# Side-chain substitutions in an antibody Fv against HypA

The surface this antibody covers on the hydrogenase maturation factor HypA consists of several β-strands and the end of a neighbouring helix. In the starting model, CDR-H3 runs alongside the target's C-terminal strand, while VL rests against a patch of aromatic and charged side chains. None of these antibodies has been made or assayed, so every structure and binding outcome is a computed prediction.

Target sequence: MHELSLAFSVVELLEEQSKSQTFKRVTDVWIDIGALACIEPQALESGLRSASQGTLAQGARFHLRTQPASAWCFECQQPFSTPHHRGDCPRCGSHQIQVAKGDEMRLKEIAVE

Starting Fv: VH: QVQLVQSGAEVKKPGSSVKVSCKASGGTISLLILSWVRQAPGQGLEWMGWILHKKGSTNYAQKFQGRVIITADESSNTAYMELNSLKSEDTAVYYCAKAMRSIRLDENGTPHLILDIWGQGTMVTVSS VL: DIVLTQTPLSLPVSLGDQASISCRSSQSLDDEDEKSGLHWYLQKPGQSPKLLIYKLSIRHSGVPDRFSGSGSGTDFTLKISRVEAEDLGVYFCSQDNETLTITFGAGTKLELK

Predicted structure:
């Protein structure tokens, strides 16, 4: 996934929000990056600074946080932390698992003026 | 940048009321969550309540419920805090402070009350 | 209501020392929706309080990087790596919650030995 393209999509979303919620400037942006999202945080941050130039987000602080990935074990009916999209439940060894979170990027919150 | 300028010091008798003003510049007060915080001499900080005028909402700390009234006037861009039935223990510096404006995008989250700009404070002395 | 307990109440230091200030909450402030937050304010002598750190660890604009905040659950810490004269004053921790109320700790006075 190309981090600069993601950065432009974030800025576009911020501009959409400014129209609906009446603000002129974004000062802070909080983004959660799933550990399995295949996004390099430094590359995304650099892309965000480039994409925000000349926009309402120019000079904004970007707060990027890596979120741990988790999966659900259908045999144990409990979540567990995972570094992989696939694997076995560490509790019981079952293959009946599904990644529950940590595989995507989420824009969580902005501070505005 | 928003600035908050408060009215001057006051000396009051027990049983009376005080009304402190907080004028905003560099921003529209009706869009701000504006808190009042007091500090008795040599003591810590005590949150009293807030107003969000655009939504017609106030919230008061339990200790002050029934004695405090927080209002705002959009035309003068000024907020007010009125404290009734004053006692000597109400002697304090009273601050207005605004919350950082933030928007939650991921869920039905509530805003945080992060007080990023404070007024200069208003000394209120209650003595007989 | 959540009670914040700060320790120590007075912290005598020499310039250049590392300083550590503790804030303990009566209830966990962890939540996945970030409905509660912990913040730090500094009140220098004769001045209004000023925001220092918000949302646990984010330095407010103009705050030097010698200040850091950390913690989770009920235990939170503000550290100053090298105390300077302009850092002297009273430090307050503060929390907000989903009912939109604020509480403050009693304060920690950072003062010269």
């Amino acid at each position: 996934m190309h981090e600069l393209s993601l950065a432009f999509s974030v800025v576009e979303l911020l501009e959409e929000q400014s129209k609906s919620q009446t603000f002129k400037r974004v000062t802070d942006v909080w983004i959660d990056i799933g550990a399995l999202a295949c996004i390099e945080p430094q590359a995304l941050e650099s892309g965000l600074r480039s994409a925000s130039q000349g926009t309402l987000a120019q000079g904004a602080r970007f707060h990027l946080r890596t979120q741990p990935a988790s999966a659900w074990c259908f045999e144990c009916q409990q979540p567990f932390s995972t570094p992989h999209h696939r694997g076995d439940c560490p509790r019981c060894g079952s293959h009946q698992i599904q990644v529950a979170k940590g595989d995507e990027m989420r824009l969580k919150e902005i501070a505005v003026e | 940048q928003v600035q908050l300028v408060q009215s001057g010091a006051e000396v009051k008798k027990p049983g009376s009321s005080v009304k402190v003003s907080c004028k905003a510049s560099g921003g529209t007060i009706s869009l701000l969550i504006l808190s009042w915080v007091r500090q008795a001499p040599g003591q810590g900080l005590e949150w009293m309540g807030w107003i969000l005028h655009k939504k017609g909402s106030t919230n008061y700390a339990q200790k002050f419920q029934g004695r405090v009234i927080i209002t705002a006037d959009e035309s003068s861009n000024t907020a007010y805090m009125e404290l009734n039935s004053l006692k000597s223990e109400d002697t304090a510096v009273y601050y207005c402070a605004k919350a950082m404006r933030s928007i939650r995008l991921d869920e039905n989250g509530t805003p945080h009350l992060i007080l990023d700009i404070w007024g200069q404070g208003t000394m209120v002395t209650v003595s007989s | 209501d959540i009670v914040l307990t700060q320790t120590p109440l007075s912290l005598p230091v020499s310039l250049g020392d590392q300083a550590s200030i503790s804030c303990r909450s009566s209830q966990s402030l962890d939540d996945e929706d970030e409905k509660s937050g912990l913040h730090w304010y500094l009140q220098k002598p004769g001045q209004s309080p000023k925001l220092l750190i918000y949302k646990l660890s984010i330095r407010h604009s103009g705050v030097p990087d010698r200040f850091s905040g950390s913690g989770s659950g009920t235990d939170f810490t503000l550290k100053i790596s090298r105390v300077e004269a302009e850092d002297l004053g009273v430090y307050f921790c503060s929390q907000d919650n989903e009912t939109l109320t604020i509480t403050f700790g009693a304060g920690t006075k950072l003062e010269l030995k």

Residues are numbered sequentially along each chain, without an antibody numbering scheme. Antibody residues are marked VH or VL, and unmarked residues belong to HypA. Each candidate is compared with the parent sequence, the best design at that point.

1. The variant with VH serine 102 to valine, VH proline 111 to threonine and VL histidine 60 to serine is predicted to bind HypA better. In CDR-H3, VH Ser102 hydrogen-bonds to Glu109; valine gives up that bond but lies against both Glu109 and Ala111. A β-branched side chain plausibly suits this strand-like stretch. Neither other new residue makes a lasting contact, though their effects cannot be separated from the valine's. All three substitutions enter the parent sequence.

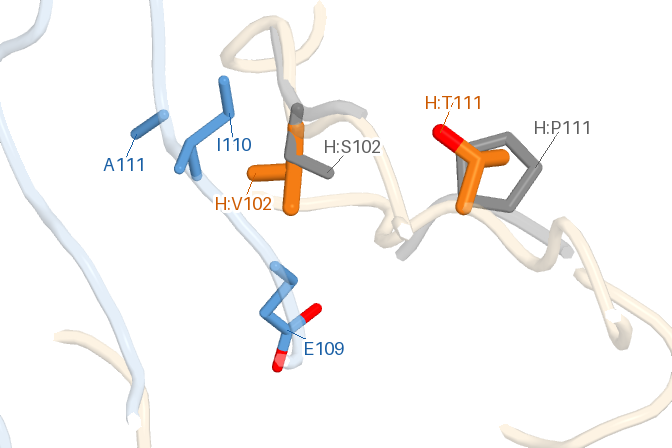
VH serine 102 to valine and VH proline 111 to threonine, with old side chains gray, new ones orange, and target Glu109, Ile110 and Ala111 blue. Throughout, dashed lines are the polar contacts of just the one model drawn; the text goes by what most predictions agree on, which may be fewer bonds.

2. With VH isoleucine 103 to tryptophan, VL glutamate 32 to aspartate and VL arginine 59 to tyrosine, the interface is predicted to become far weaker. VH Ile103 nestles among Gln21, Phe23, Ile110 and Val112, where an indole may be too bulky. VL Glu32 only grazes Arg65, and VL Arg59 bonds to Arg61 through backbone. The candidate has no reliable modelled placement, so crowding remains an inference.

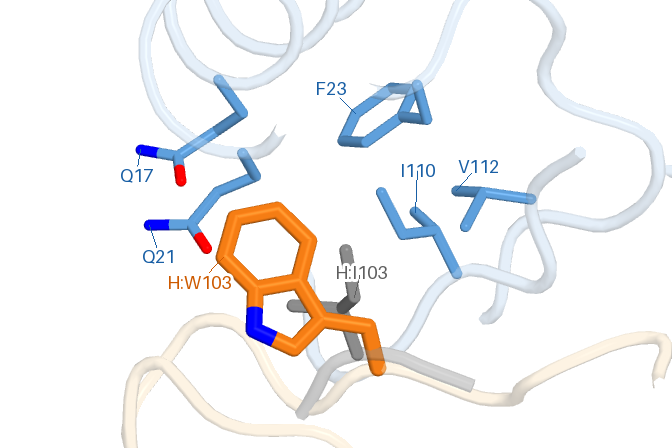
VH isoleucine 103 to tryptophan, beside target Gln21, Phe23, Ile110 and Val112.

3. For VL glutamate 32 to glutamine and VL lysine 55 to glutamate, the model reports greatly impaired binding. In CDR-L2, VL Lys55 lies against Trp30 and forms a salt bridge with Glu109. Reversing its charge would put two acids together, a likely cause, although no dependable complex emerges to confirm it.

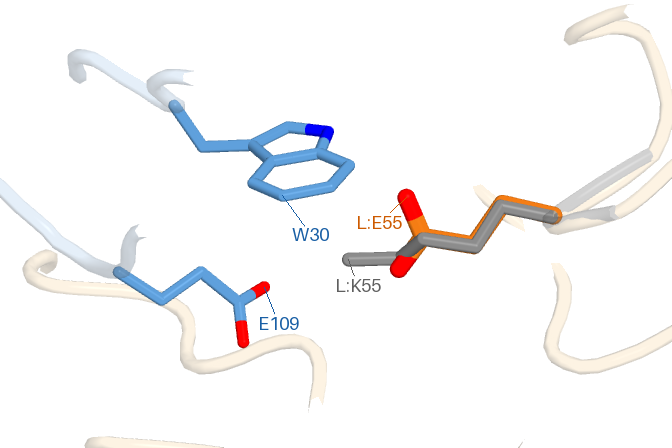
VL lysine 55 to glutamate, overlaid on the parent's pose with target Trp30 and Glu109.

4. The mutant carrying VH leucine 31 to arginine, VH isoleucine 103 to valine and VH leucine 105 to glutamate is expected to bind far less tightly than the parent sequence. VH Leu105 contacts Gln17, Leu107, Lys108 and Ile110, whereas VH Leu31 merely brushes Thr22. The new binding geometry is uncertain, but shortening one hydrophobic anchor and charging the next would plausibly undermine CDR-H3.

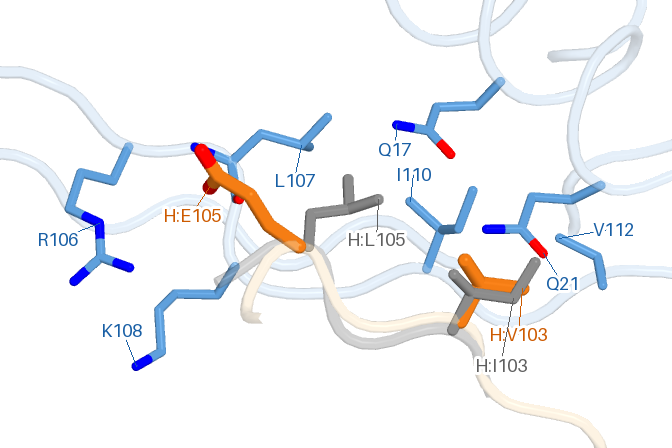
VH isoleucine 103 to valine and VH leucine 105 to glutamate, near target Gln17, Leu107, Ile110 and Val112.

5. Against the parent sequence, VH isoleucine 103 to glutamate with VH leucine 105 to tyrosine loses heavily on predicted binding. The original residues pair their backbones with Ile110 and Lys108, respectively, and tuck their side chains between strand and helix. Burying a carboxylate there should be costly. With two changes and no trustworthy structure, the tyrosine cannot be judged separately.

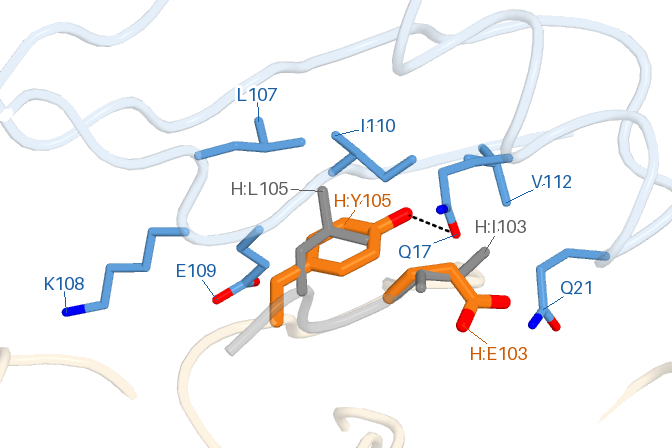
VH isoleucine 103 to glutamate and VH leucine 105 to tyrosine, with target Gln17, Gln21, Leu107 and Ile110.

6. Changing VH threonine 28 to serine, VH arginine 101 to proline and VH histidine 112 to asparagine is expected to weaken binding sharply. VH Arg101 hydrogen-bonds to the backbone of Gln21 and Thr22 and pairs its own backbone with Val112. Proline has neither the long side chain nor an amide hydrogen to donate. The bond from VH His112 to Glu109 is also at risk, while VH Thr28 has no stable contact to lose. The model leaves this candidate's position unresolved.

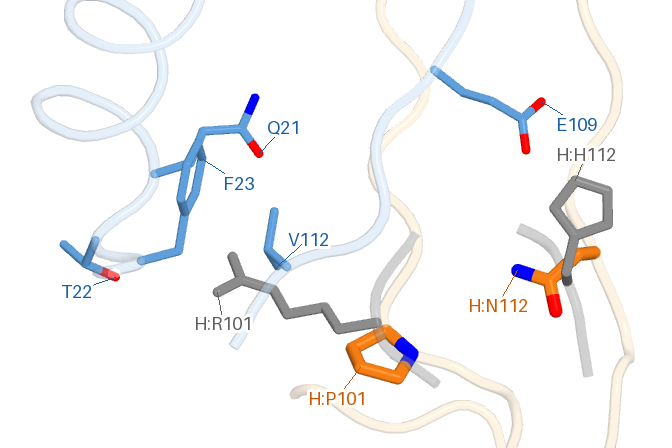
VH arginine 101 to proline and VH histidine 112 to asparagine, with target Gln21, Thr22, Glu109 and Val112.

7. The variant with VH arginine 104 to glycine, VL glutamate 32 to isoleucine and VL tyrosine 54 to glutamate is predicted to bind much worse. The framework residue VL Tyr54 hydrogen-bonds to Asp28 and Arg61 and leans on Trp30; glutamate would remove the ring and bring negative charge toward Asp28. The other two positions hardly reach HypA, though glycine could loosen CDR-H3. These readings rest on the parent, since the variant is not placed convincingly.

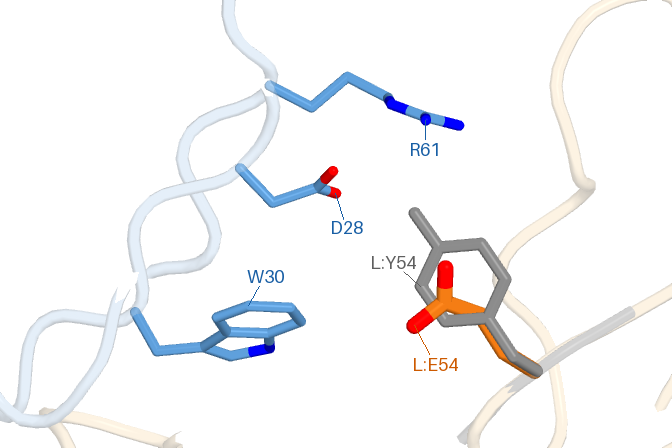
VL tyrosine 54 to glutamate, overlaid on the parent's pose with target Asp28, Trp30 and Arg61.

8. Under VH arginine 104 to glutamate, VH leucine 105 to threonine and VL isoleucine 58 to tyrosine, the modelled interface becomes much weaker. No clear bound arrangement is found. Threonine may cover Leu107 and Ile110 less well than leucine, the new glutamate would lie near Glu109, and tyrosine needs more room where VL Ile58 meets His63.

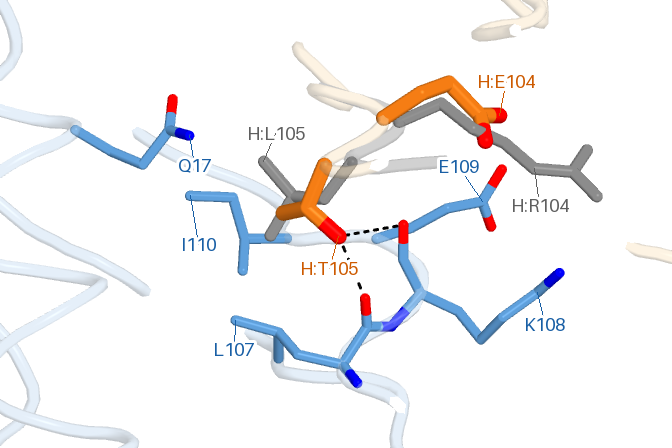
VH leucine 105 to threonine and VH arginine 104 to glutamate, beside target Gln17 and Leu107 through Ile110.

9. The prediction for VH arginine 101 to serine and VH histidine 112 to lysine is severely impaired binding. Unlike proline, serine can keep ordinary backbone pairing, but it is probably too short to reach Gln21 and Thr22. Lysine might seem suited to Glu109, yet no reliable complex results. Candidate 6 also changes both positions, so which matters more is unknown.

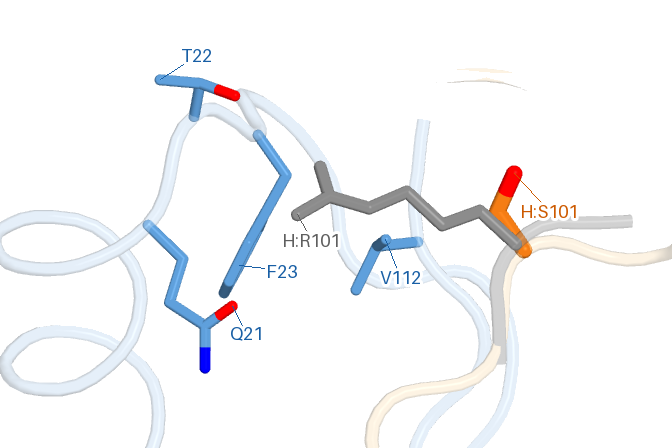
VH arginine 101 to serine, with target Gln21, Thr22, Phe23 and Val112.

10. The mutant with VH methionine 100 to serine, VL glutamate 32 to lysine and VL glutamate 34 to aspartate is expected to hold HypA far less firmly than the parent sequence. VH Met100 touches Ala111, and VL Glu34 in CDR-L1 forms a salt bridge with Arg65. Shorter side chains could lose both contacts, and the added lysine could repel Arg65, but the structure is too uncertain to tell.

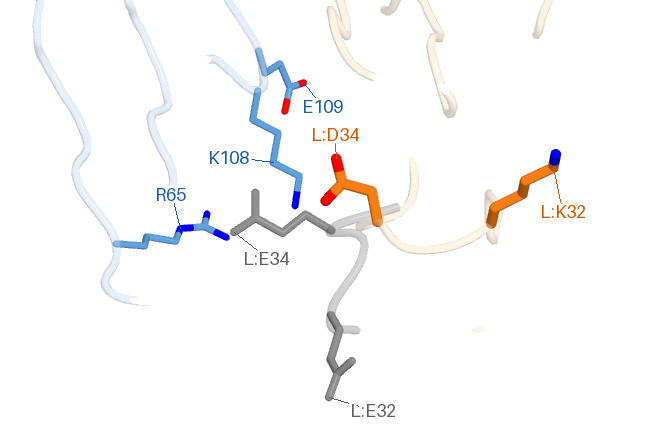
VL glutamate 34 to aspartate and VL glutamate 32 to lysine, near target Arg65, Lys108 and Glu109.

11. Compared with the parent sequence, VH leucine 105 to alanine with VL isoleucine 58 to glutamate loses on computed binding. Alanine keeps the backbone pairing with Lys108 and still touches Leu107, but no longer packs against Gln17, Lys108 or Ile110. Several hydrogen bonds appear, including one from VL Glu58 to His63, while VH Arg101 loses its bond to Gln21. The polar gains apparently do not repay the lost packing.

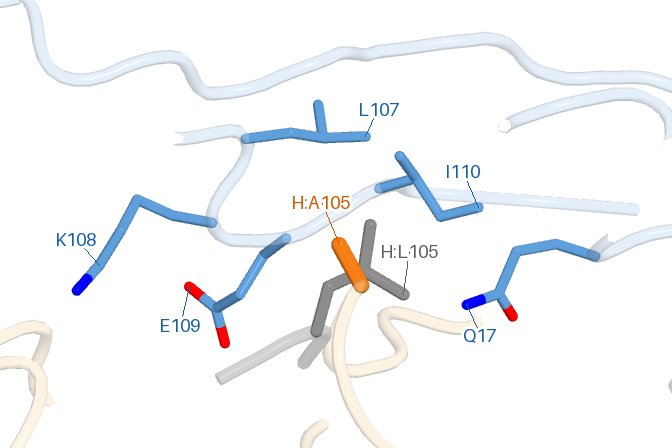
VH leucine 105 to alanine, with target Gln17, Leu107, Lys108 and Ile110.

12. Changing VH arginine 104 to leucine and VL tyrosine 54 to methionine is expected to weaken binding greatly. Methionine might still touch Trp30, but cannot reproduce the tyrosine's hydrogen bonds to Asp28 and Arg61. As in candidate 7, the complex is poorly defined and VH Arg104 is replaced too, so the arginine may matter despite its marginal contacts.

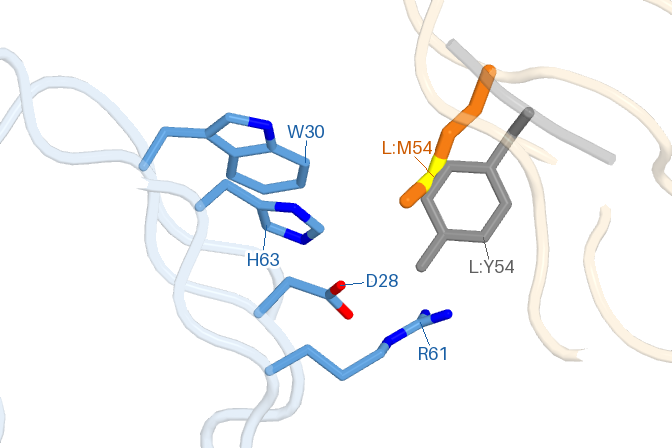
VL tyrosine 54 to methionine, among target Asp28, Trp30, Arg61 and His63.

13. The variant with VH valine 102 to leucine, VH leucine 105 to tryptophan and VL isoleucine 58 to histidine is predicted to bind worse. Each new residue adds a contact: VH Leu102 reaches Trp30, VH Trp105 touches Glu109, and VL His58 hydrogen-bonds to His63. Meanwhile VH His112 loses its bond to Glu109. The contacts do not readily explain the decline.

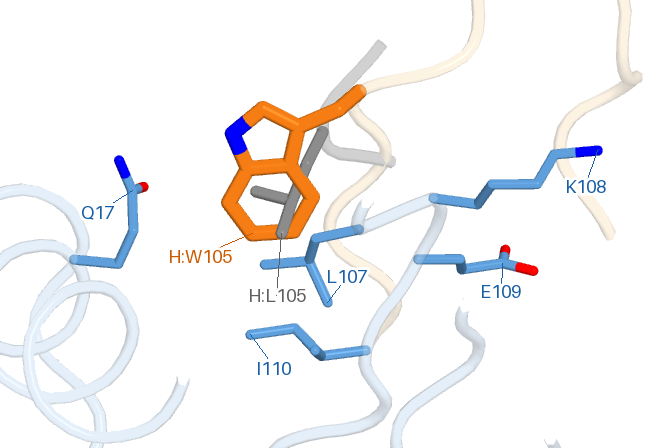
VH leucine 105 to tryptophan, beside target Gln17 and Leu107 through Ile110.

14. With VH leucine 105 to tryptophan and VL lysine 35 to arginine, the interface is predicted to become stronger. Here tryptophan keeps the leucine's contacts and extends to Leu13 and Leu14 on the helix. VL Lys35 has no persistent partner, whereas arginine lies against Trp30 and forms a salt bridge with Asp32, despite nearby Arg65. Elsewhere, VH Lys98 gains a salt bridge with Glu113, while VH Arg101 releases Gln21 and Thr22. The tryptophan also occurs in candidate 13, so its accompanying substitutions evidently matter. Both changes join the parent sequence.

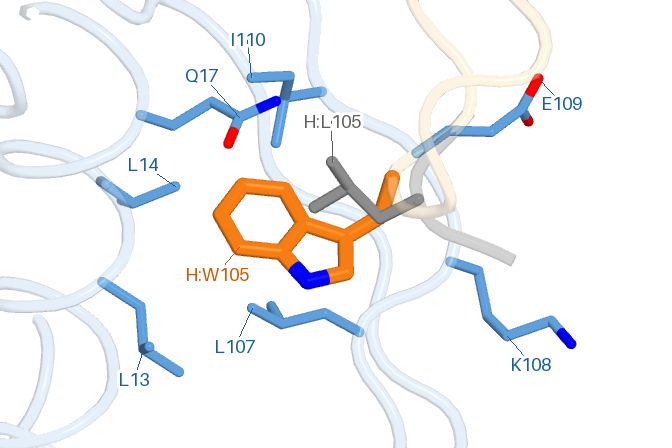
VH leucine 105 to tryptophan, with target Leu13, Leu14, Gln17, Leu107 and Ile110.

15. For VH leucine 31 to aspartate, VH methionine 100 to arginine and VH tryptophan 105 to methionine, the model reports improved binding. In CDR-H1, VH Asp31 turns a glancing contact into a salt bridge with Lys24. VH Arg100 trades packing against Ala111 for a salt bridge with Asp28, a hydrogen bond to Thr27 and contact with Glu113. VH Met105 keeps all the tryptophan's partners except Leu14, and VH Arg101 regains Gln21 and Thr22. Better charge pairing may outweigh the loss of some packing around Trp30. All three substitutions are carried forward.

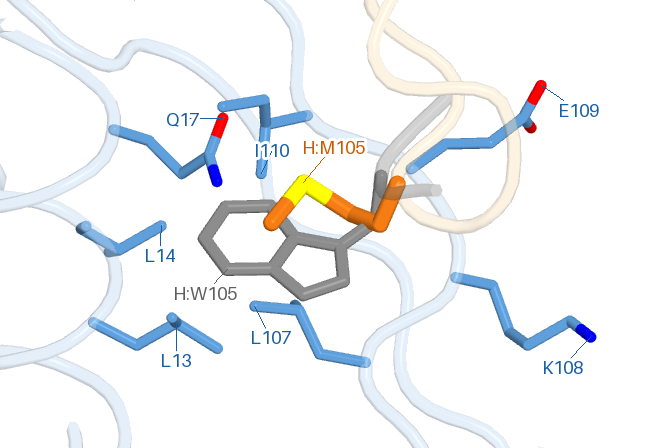
VH tryptophan 105 to methionine, with target Leu13, Leu14, Gln17, Leu107 and Ile110.

16. The mutant with VH lysine 98 to phenylalanine, VH arginine 100 to lysine and VH arginine 101 to lysine is expected to bind far less tightly than the parent sequence. Phenylalanine forfeits the salt bridge with Glu113. VH Lys100 loses the bonds to Thr27 and Asp28, VH Lys101 holds only Val112, and VH Asp31 parts from Lys24. Both new lysines preserve charge, which suggests that arginine's reach and multiple hydrogen-bond donors are what count.

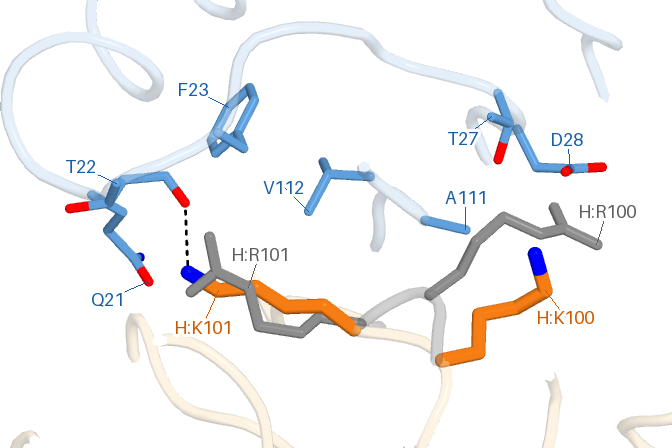
VH arginine 100 to lysine and VH arginine 101 to lysine, with target Gln21, Thr22, Thr27, Asp28 and Val112.

17. Against the parent sequence, VH lysine 98 to asparagine with VL serine 60 to glutamate loses on predicted binding. Neither new residue keeps a lasting contact, and the salt bridge with Glu113 disappears. VH Arg100, though unchanged, also lets go of Thr27 and Asp28, so the lysine may help position this part of CDR-H3.

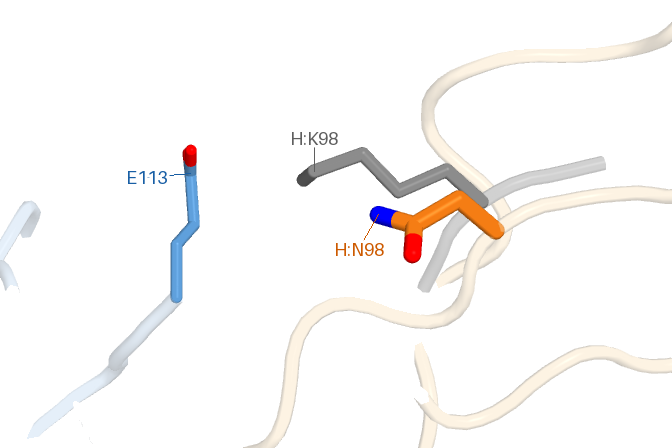
VH lysine 98 to asparagine, with target Glu113.

The best design is candidate 15, which accumulates the substitutions of candidates 1, 14 and 15 and is predicted to bind far better than the starting Fv, with a confidently modelled interface. It differs from the start by VH Asp31, VH Arg100, VH Val102, VH Met105, VH Thr111, VL Arg35 and VL Ser60.

Final Fv: VH: QVQLVQSGAEVKKPGSSVKVSCKASGGTISDLILSWVRQAPGQGLEWMGWILHKKGSTNYAQKFQGRVIITADESSNTAYMELNSLKSEDTAVYYCAKARRVIRMDENGTTHLILDIWGQGTMVTVSS VL: DIVLTQTPLSLPVSLGDQASISCRSSQSLDDEDERSGLHWYLQKPGQSPKLLIYKLSIRSSGVPDRFSGSGSGTDFTLKISRVEAEDLGVYFCSQDNETLTITFGAGTKLELK

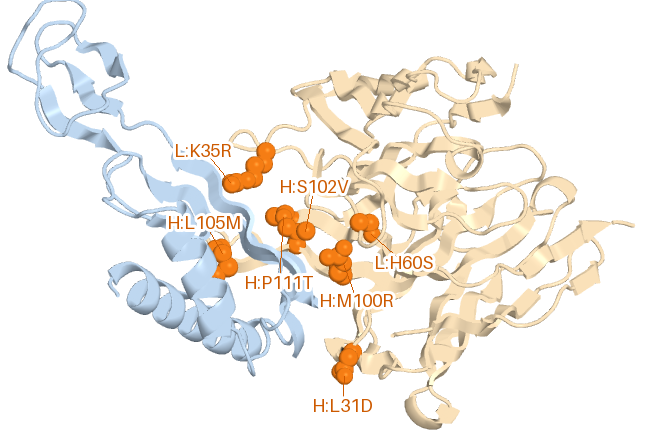
The whole final complex, with HypA pale blue, the Fv pale orange and side chains that differ from the start as orange spheres.

The predictions favor a CDR-H3 that pairs with HypA's C-terminal strand through the backbones of VH positions 101, 103 and 105. They favor arginine at VH 101 to reach the helix end, compact valine at VH 102, isoleucine at VH 103, and a long hydrophobic side chain such as methionine at VH 105. Around this core they favor matched charges: VH Asp31 with Lys24, VH Lys98 with Glu113, VH Arg100 with Asp28, VL Arg35 with Asp32 and VL Lys55 with Glu109. VL Tyr54 adds hydrogen bonds to Asp28 and Arg61, and VL Ile58 covers Trp30 and His63.

The predictions disfavor resizing or charging VH Ile103, small or acidic residues at VH 105, lysine in place of the hydrogen-bonding CDR-H3 arginines, reversing the charge of VL Lys55, and giving up VH Lys98 or VL Tyr54. Because every candidate combines substitutions, each of these single-position preferences remains an inference.